Interviewer: The target is the DivIVA domain-containing protein from a Planctomycetota bacterium.

Target sequence: MDLPTSQAIRDVIGSLKGRLSQADYEKVAPLLSELVALLQRAHEEERKQLRAERAVLEREREAVSLARRGLESEREALAKEREVIEREKRVAQRWRDADVALADAREAAPPDGSA

Starting binder: GDDDDDDDDDEETRRILSRLIRIMVSLLTLVKDSPSREFRQIRRIPLRVLRPLASMPSAEREQAREALRALQ

Co-folded model of the target and the binder:
């Protein structure tokens, strides 16, 4: 892909032909051609580096998304486990309450007829 | 002599050379601040272009010399 700067330099090379002495043209035109080639190569390398950086960031974004989903799943599993534990505690408390009520009923049993 | 016939060609040549110098200065300014190794390698070429222009017997000689001085 041509940069606007590269095209401007090519235009200058073409426009200078025949307007400078042959000696002056031959000092300058090859340098301008080399510059165009170097600019195109530098641009291509910069685009390649940017594409590589974008690919790395996309992979990192995907990894973070997967980790986040895994954490959400683990939190959900732990919430369910806590819910089971709380249910077990409620059942255990119900049985302890019944034992206390039974013990209270035994203490409140009518005193023997003596007294 | 018909030196008048050459004035339009000379003026056009001066415009083209002035544009070339401005392009070279713009490129050197762009790459001066660039961390890119590829752009730093490009730096050499504009300086090599400006040096012959600074030695040419042309009206743009002083423009090229000024550009070289500004670029350190």
């Amino acid at each position: 892909m041509d940069l606007p700067t590269s095209q401007a330099i090519r235009d200058v090379i073409g426009s200078l032909k025949g307007r400078l002495s042959q000696a002056d043209y031959e000092k300058v035109a090859p340098l301008l051609s080399e510059l165009v080639a170097l600019l195109q190569r530098a641009h291509e390398e910069e685009r390649k580096q940017l594409r590589a950086e974008r690919a790395v960031l996309e992979r990192e974004r995907e990894a973070v998304s997967l980790a986040r989903r895994g954490l959400e799943s683990e939190r959900e599993a732990l919430a369910k486990e806590r819910e089971v534990i709380e249910r077990e505690k409620r059942v255990a408390q119900r049985w302890r309450d019944a034992d206390v009520a039974l013990a209270d009923a035994r203490e409140a049993a009518p005193p023997d007829g003596s007294a | 002599g018909d030196d008048d016939d050459d004035d339009d060609d000379d003026e056009e040549t001066r415009r083209i050379l002035s544009r070339l110098i401005r392009i070279m200065v713009s490129l050197l300014t762009l790459v001066k601040d660039s961390p890119s190794r590829e752009f730093r390698q490009i730096r050499r070429i504009p300086l090599r272009v400006l040096r012959p222009l600074a030695s040419m017997p042309s009206a743009e000689r002083e423009q090229a010399r000024e550009a070289l001085r500004a670029l350190q």

Designer: Every structure and binding outcome here is computed, not measured.

Interviewer: What does I42W+R48Y do to the binder?

Designer: Predicted affinity decreases. Ile42 originally rests against target Leu38 and Leu39, and Arg48 against target Leu31. The mutant has no reliable placement; the rings may be too bulky, but their effects can't be separated.

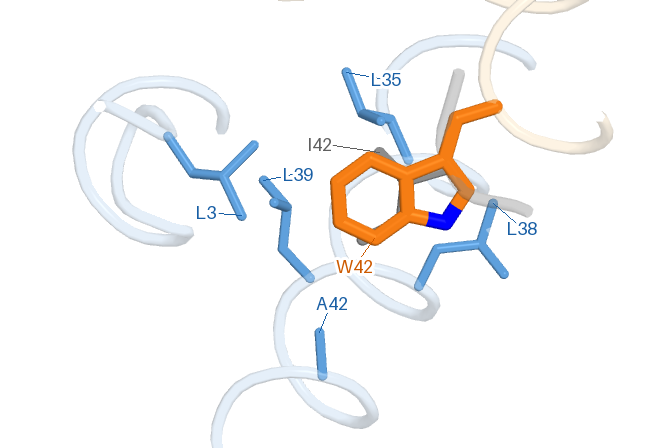
I42W near target Leu35, Leu38 and Leu39, with the old side chain gray, the new one orange and target residues blue. The close-ups each come from a single predicted structure, whose polar contacts are dashed; a bond that most other predictions lack is treated as absent in the text.

Interviewer: And I23F+E38N?

Designer: Predicted affinity holds about level. Asn38 removes a negative charge beside target Glu45, but Phe23 loses isoleucine's contacts with target Ala8 and Ile9, and binder Met24 and Leu27 shed some packing. Gain and loss may cancel. The starting design remains the baseline.

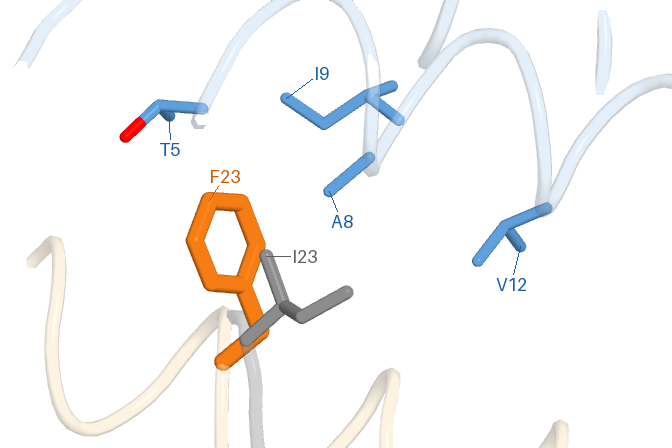
I23F beside target Ala8 and Ile9.

Interviewer: How does L20K+L27F fare?

Designer: It lowers predicted affinity. In the baseline, Leu20 meets target Val12 and Leu32, while Leu27 meets target Thr5, Leu35 and Leu39. The mutant's position is uncertain, but burying a charge or crowding in a ring could each be costly.

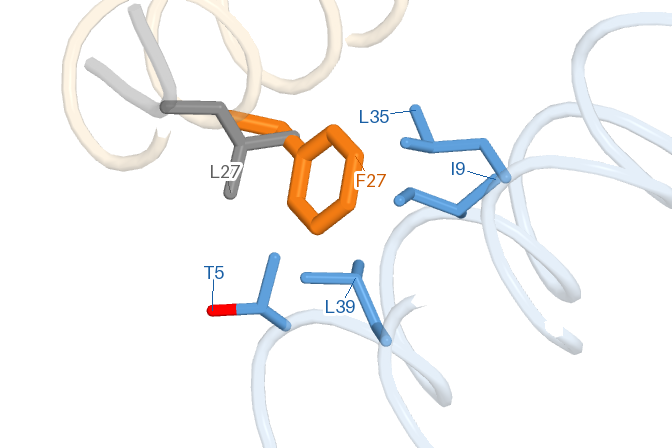
L27F overlaid on the baseline pose, near target Thr5, Leu35 and Leu39.

Interviewer: What about E12K alone?

Designer: Predicted affinity drops. Glu12, on the binder's first helix, lies against target Arg19. Lysine plausibly repels that arginine, though no dependable complex emerges to show it.

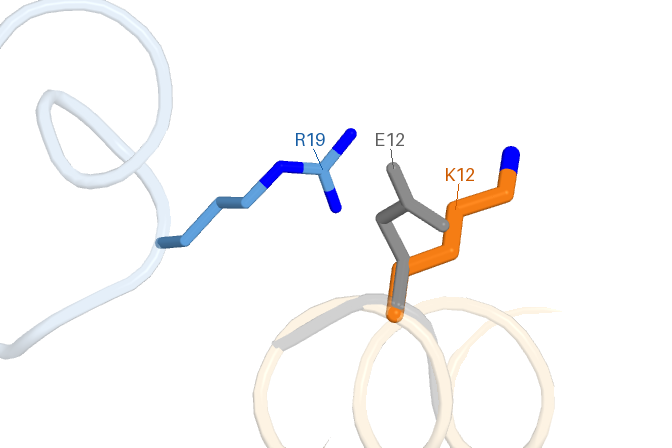
E12K next to target Arg19.

Interviewer: And D9E+L20N?

Designer: Predicted affinity decreases. Asp9 normally forms a salt bridge with target Arg19, and this mutant can't be placed with confidence. Glutamate keeps the charge, so I suspect the polar Asn20 among hydrophobic neighbours, but the pair doesn't isolate it.

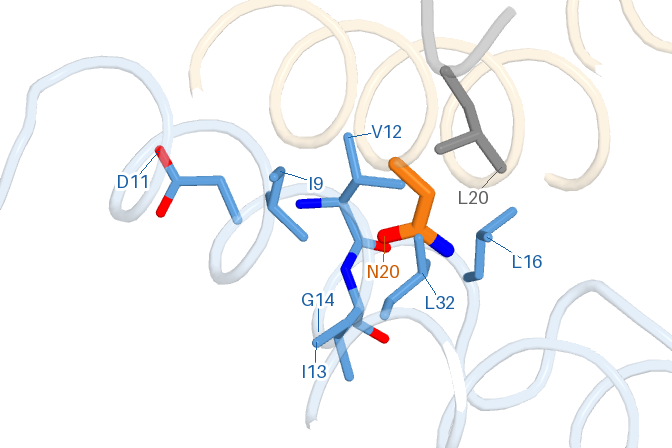
L20N overlaid on the baseline pose, near target Val12, Leu16 and Leu32.

Interviewer: What happens with E38F?

Designer: Modelled affinity falls. Glu38, on the binder's second helix, touches target Ala42 and the like-charged Glu45. Removing that charge sounds helpful, yet the mutant has no settled pose, and the contacts don't explain why.

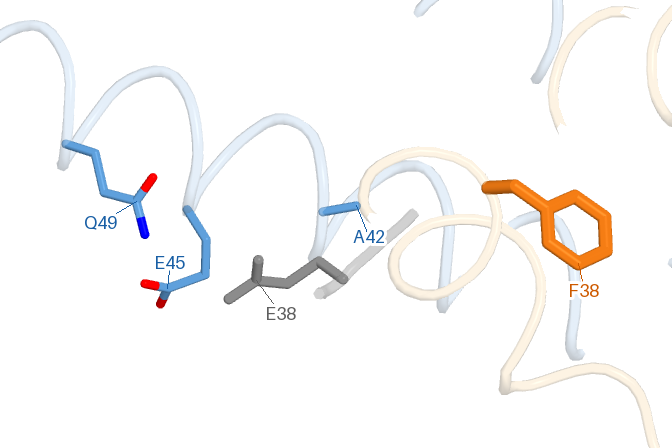
E38F overlaid on the baseline pose, beside target Ala42 and Glu45.

Interviewer: What does L20T do by itself?

Designer: It reduces predicted affinity and leaves the binding mode unresolved. Threonine is shorter and more polar than leucine, so it probably fills the space between target Val12 and Leu32 poorly.

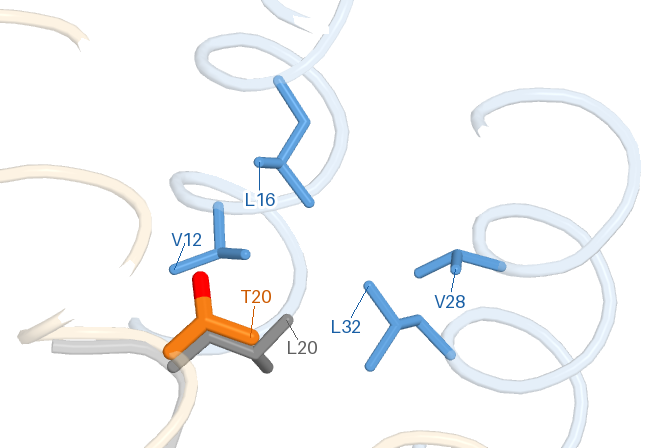
L20T among target Val12, Leu16 and Leu32.

Interviewer: And R37P+M56R?

Designer: Predicted affinity goes down, so the baseline is still the starting design. There, Arg37 makes no lasting target contact and loop residue Met56 touches target Asp24. Proline may disturb the binder's second helix, but without a trustworthy pose that is conjecture.

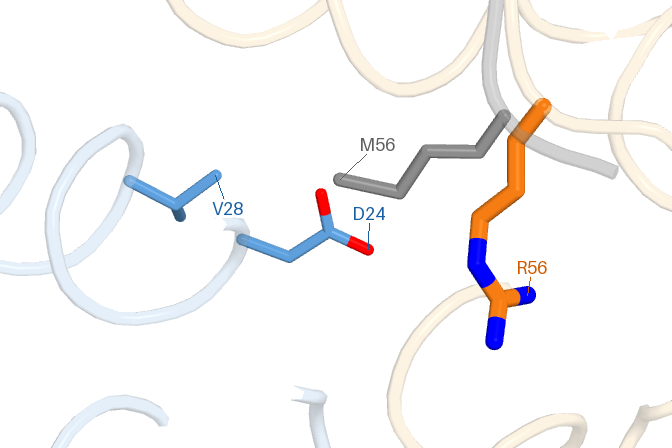
M56R near target Asp24 and Val28.

Interviewer: How about P52F?

Designer: Predicted affinity increases greatly, and this mutant becomes the baseline. Pro52, in the second helix, has no consistent partner, whereas Phe52 lies against target Asp24, Lys27 and Val28. The ring likely covers the valine and the carbon portions of the charged side chains, and losing proline may steady the helix. Binder Met24 also gains target Ile9, while binder Met56 leaves target Asp24.

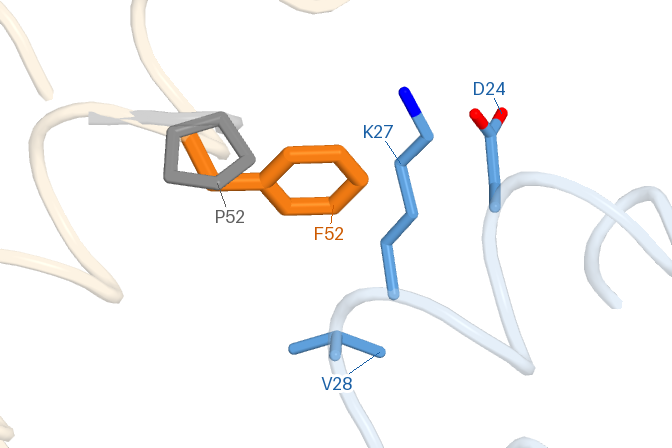
P52F with target Asp24, Lys27 and Val28.

Interviewer: And the same swap further along, P57F?

Designer: Predicted affinity decreases. Neither residue at this loop position steadily touches the target, and binder Leu17 loses contact with target Leu20. The proline may help shape the loop.

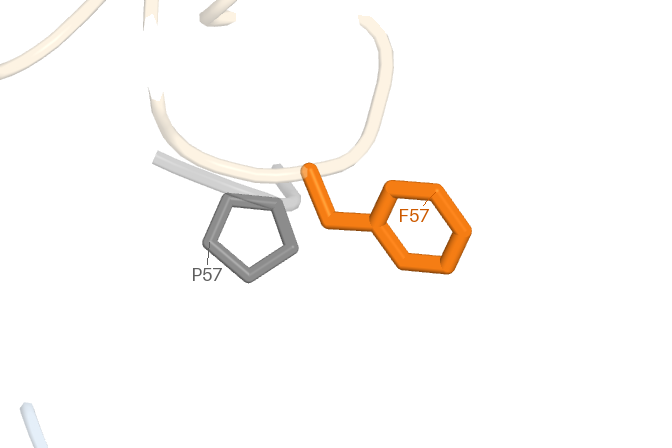
P57F, with no target residue close enough to draw.

Interviewer: What comes of L20A+I23V?

Designer: A large decrease in predicted affinity, with no reliable pose. Both swaps shorten packing side chains: Leu20 against target Val12 and Leu32, and Ile23 against target Ala8 and Ile9. Together they probably leave gaps.

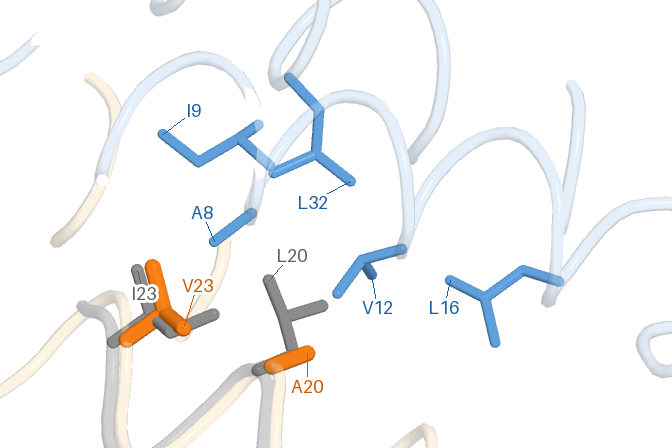
L20A+I23V near target Ala8, Ile9, Val12 and Leu32.

Interviewer: And L20D?

Designer: Predicted affinity falls steeply, and the complex becomes uncertain. Aspartate would have to give up water to enter leucine's hydrophobic site, a likely penalty on top of the lost packing.

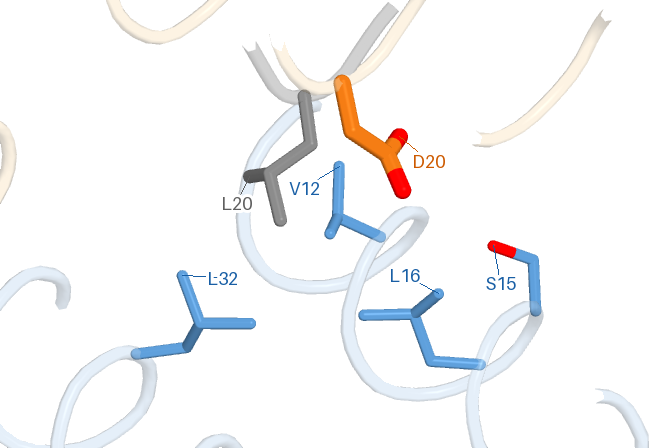
L20D among target Val12, Leu16 and Leu32.

Interviewer: What does F52R do?

Designer: It sharply decreases predicted affinity. Arg52 touches target Lys27 and Leu31 but gives up Asp24 and Val28. Binder Leu17, Ile23 and Leu27 also lose contacts, although binder Val31 and Met56 pick up target Met1 and Asp24, respectively. This suggests the ring itself matters, beyond the removal of proline.

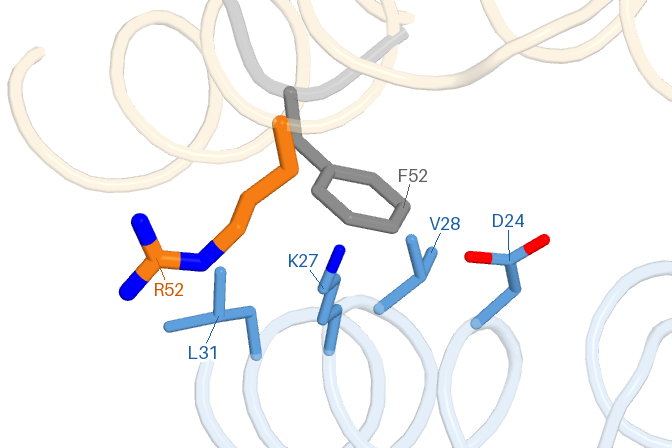
F52R with target Asp24, Lys27, Val28 and Leu31.

Interviewer: How does E12D+L20F compare?

Designer: Predicted affinity is much lower, with no convincing placement. Asp12 shortens the side chain facing target Arg19, and Phe20 may be the wrong shape for target Val12 and Leu32 despite being hydrophobic. Either could be responsible.

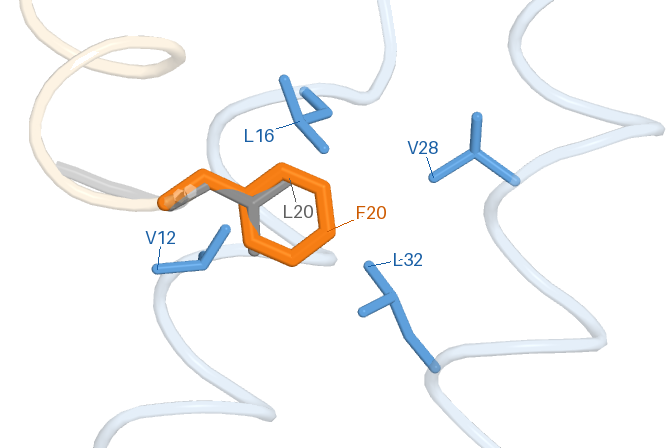
L20F among target Val12, Leu16 and Leu32.

Interviewer: And E38T+P46S?

Designer: Predicted affinity increases, and both swaps join Phe52 in the baseline. Where Glu38 puts a like charge near target Glu45, Thr38 hydrogen-bonds to it and nestles against target Leu38, Arg41 and Ala42. Ser46 keeps little of proline's contact with target Leu35 but may ease strain in the helix. Neither swap can take sole credit.

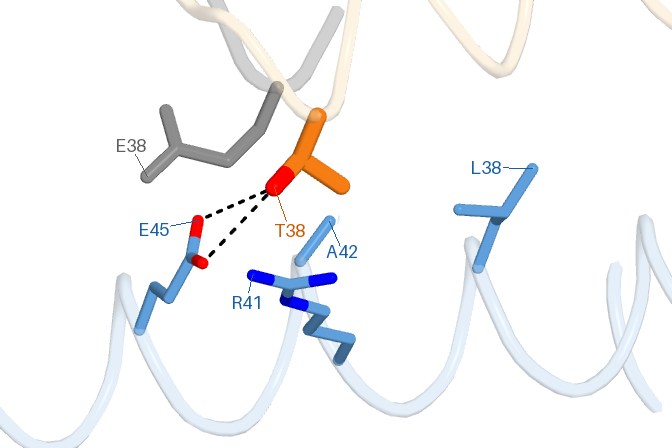
E38T with target Leu38, Arg41, Ala42 and Glu45.

Interviewer: What about R19Y+T38Y?

Designer: Predicted affinity is essentially unchanged, so neither is kept. Arg19 only grazes target Ala8 and Asp11, while Tyr19 reaches target Val12. Tyr38 leans on target Arg41, Ala42 and Glu45 but lacks threonine's hydrogen bond. New packing may offset that loss.

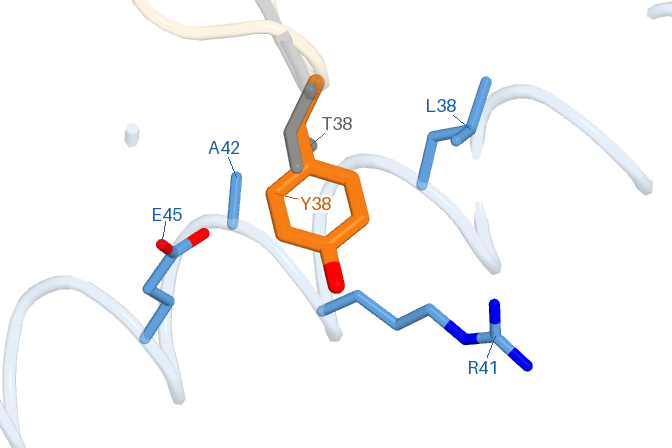
T38Y beside target Arg41, Ala42 and Glu45.

Interviewer: And Q41R+M56R?

Designer: Predicted affinity stays about the same, and the baseline stands. Binder Arg41 keeps glutamine's contact with target Leu38 and adds a salt bridge to target Glu34, but sits near the target's own Arg41. Arg56 trades methionine's faint contacts for a salt bridge to target Asp24. Repulsion and competition from water may blunt these gains.

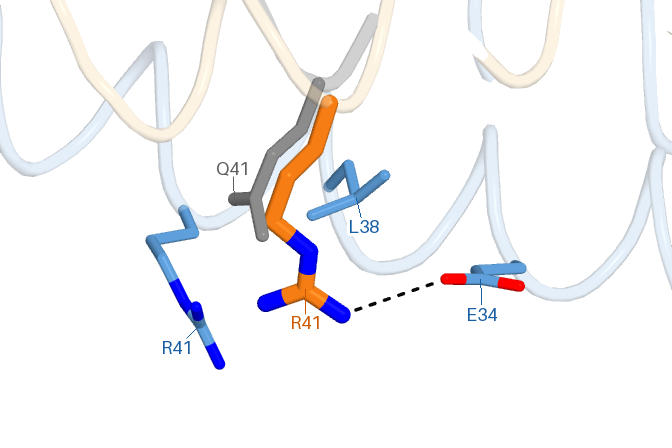
Q41R near target Glu34, Leu38 and Arg41.

Interviewer: What happens with E12A?

Designer: There is no real change in predicted affinity, so Glu12 stays. Alanine scarcely reaches target Arg19, suggesting that glutamate's contact is dispensable and that lysine's earlier problem is its positive charge.

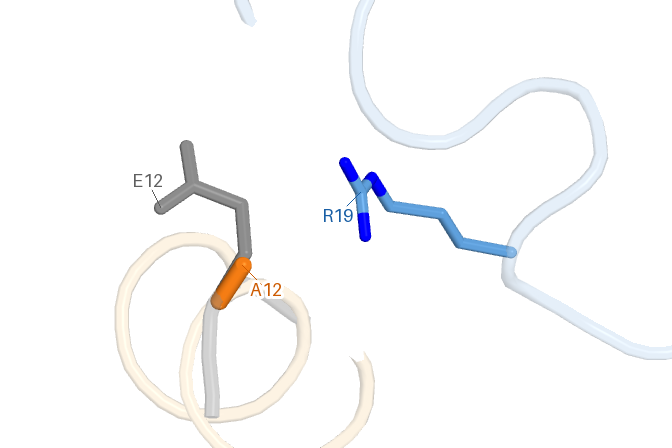
E12A next to target Arg19.

Interviewer: And L30K+M56R?

Designer: Predicted affinity holds steady, and neither swap carries forward. Lys30 exchanges leucine's packing against target Met1 for a salt bridge to target Asp2, and Arg56 again pairs with target Asp24. These bridges may be too exposed to add much.

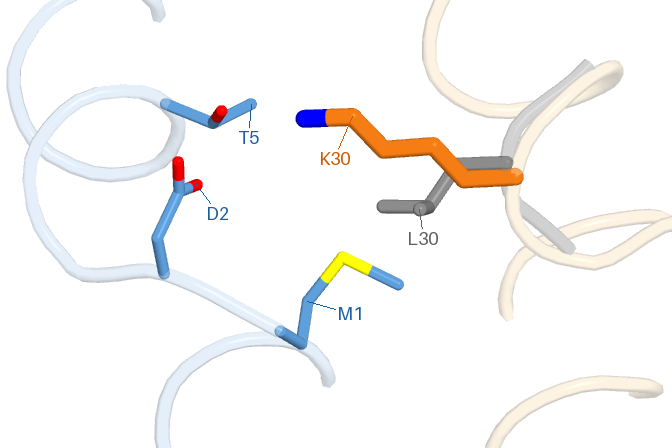
L30K near target Met1, Asp2 and Thr5.

Interviewer: Which design comes out best overall?

Designer: E38T+P46S+P52F, with a confidently modelled interface and far higher predicted affinity than the start.

Final binder: GDDDDDDDDDEETRRILSRLIRIMVSLLTLVKDSPSRTFRQIRRISLRVLRFLASMPSAEREQAREALRALQ

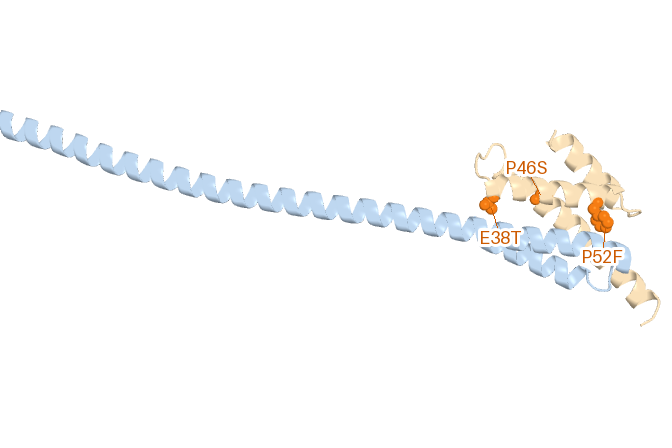
The final complex, with the target pale blue, the binder pale orange and the side chains changed by E38T+P46S+P52F as orange spheres.

Interviewer: So what does this target want from a binder?

Designer: The predictions favor closely fitted hydrophobic packing from two helices. On the binder's first, Ile16, Leu20, Ile23, Met24 and Leu27 cover a surface that includes target Ile9, Val12, Leu32, Leu35 and Leu39. On the second, Ile42, Ile45 and Val49 follow the target's leucines from Leu31 to Leu39. Binder Asp9 adds a salt bridge to target Arg19.

The clearest preferences are leucine at binder position 20 and phenylalanine at 52, against target Asp24, Lys27 and Val28. A small hydrogen-bonding threonine at 38, facing target Glu45, is favored together with serine at 46.

The predictions argue against polar or charged residues at binder position 20, arginine at 52, lysine at 12, and phenylalanine at 38 or 57. Extra salt bridges around the rim bring no clear predicted gain.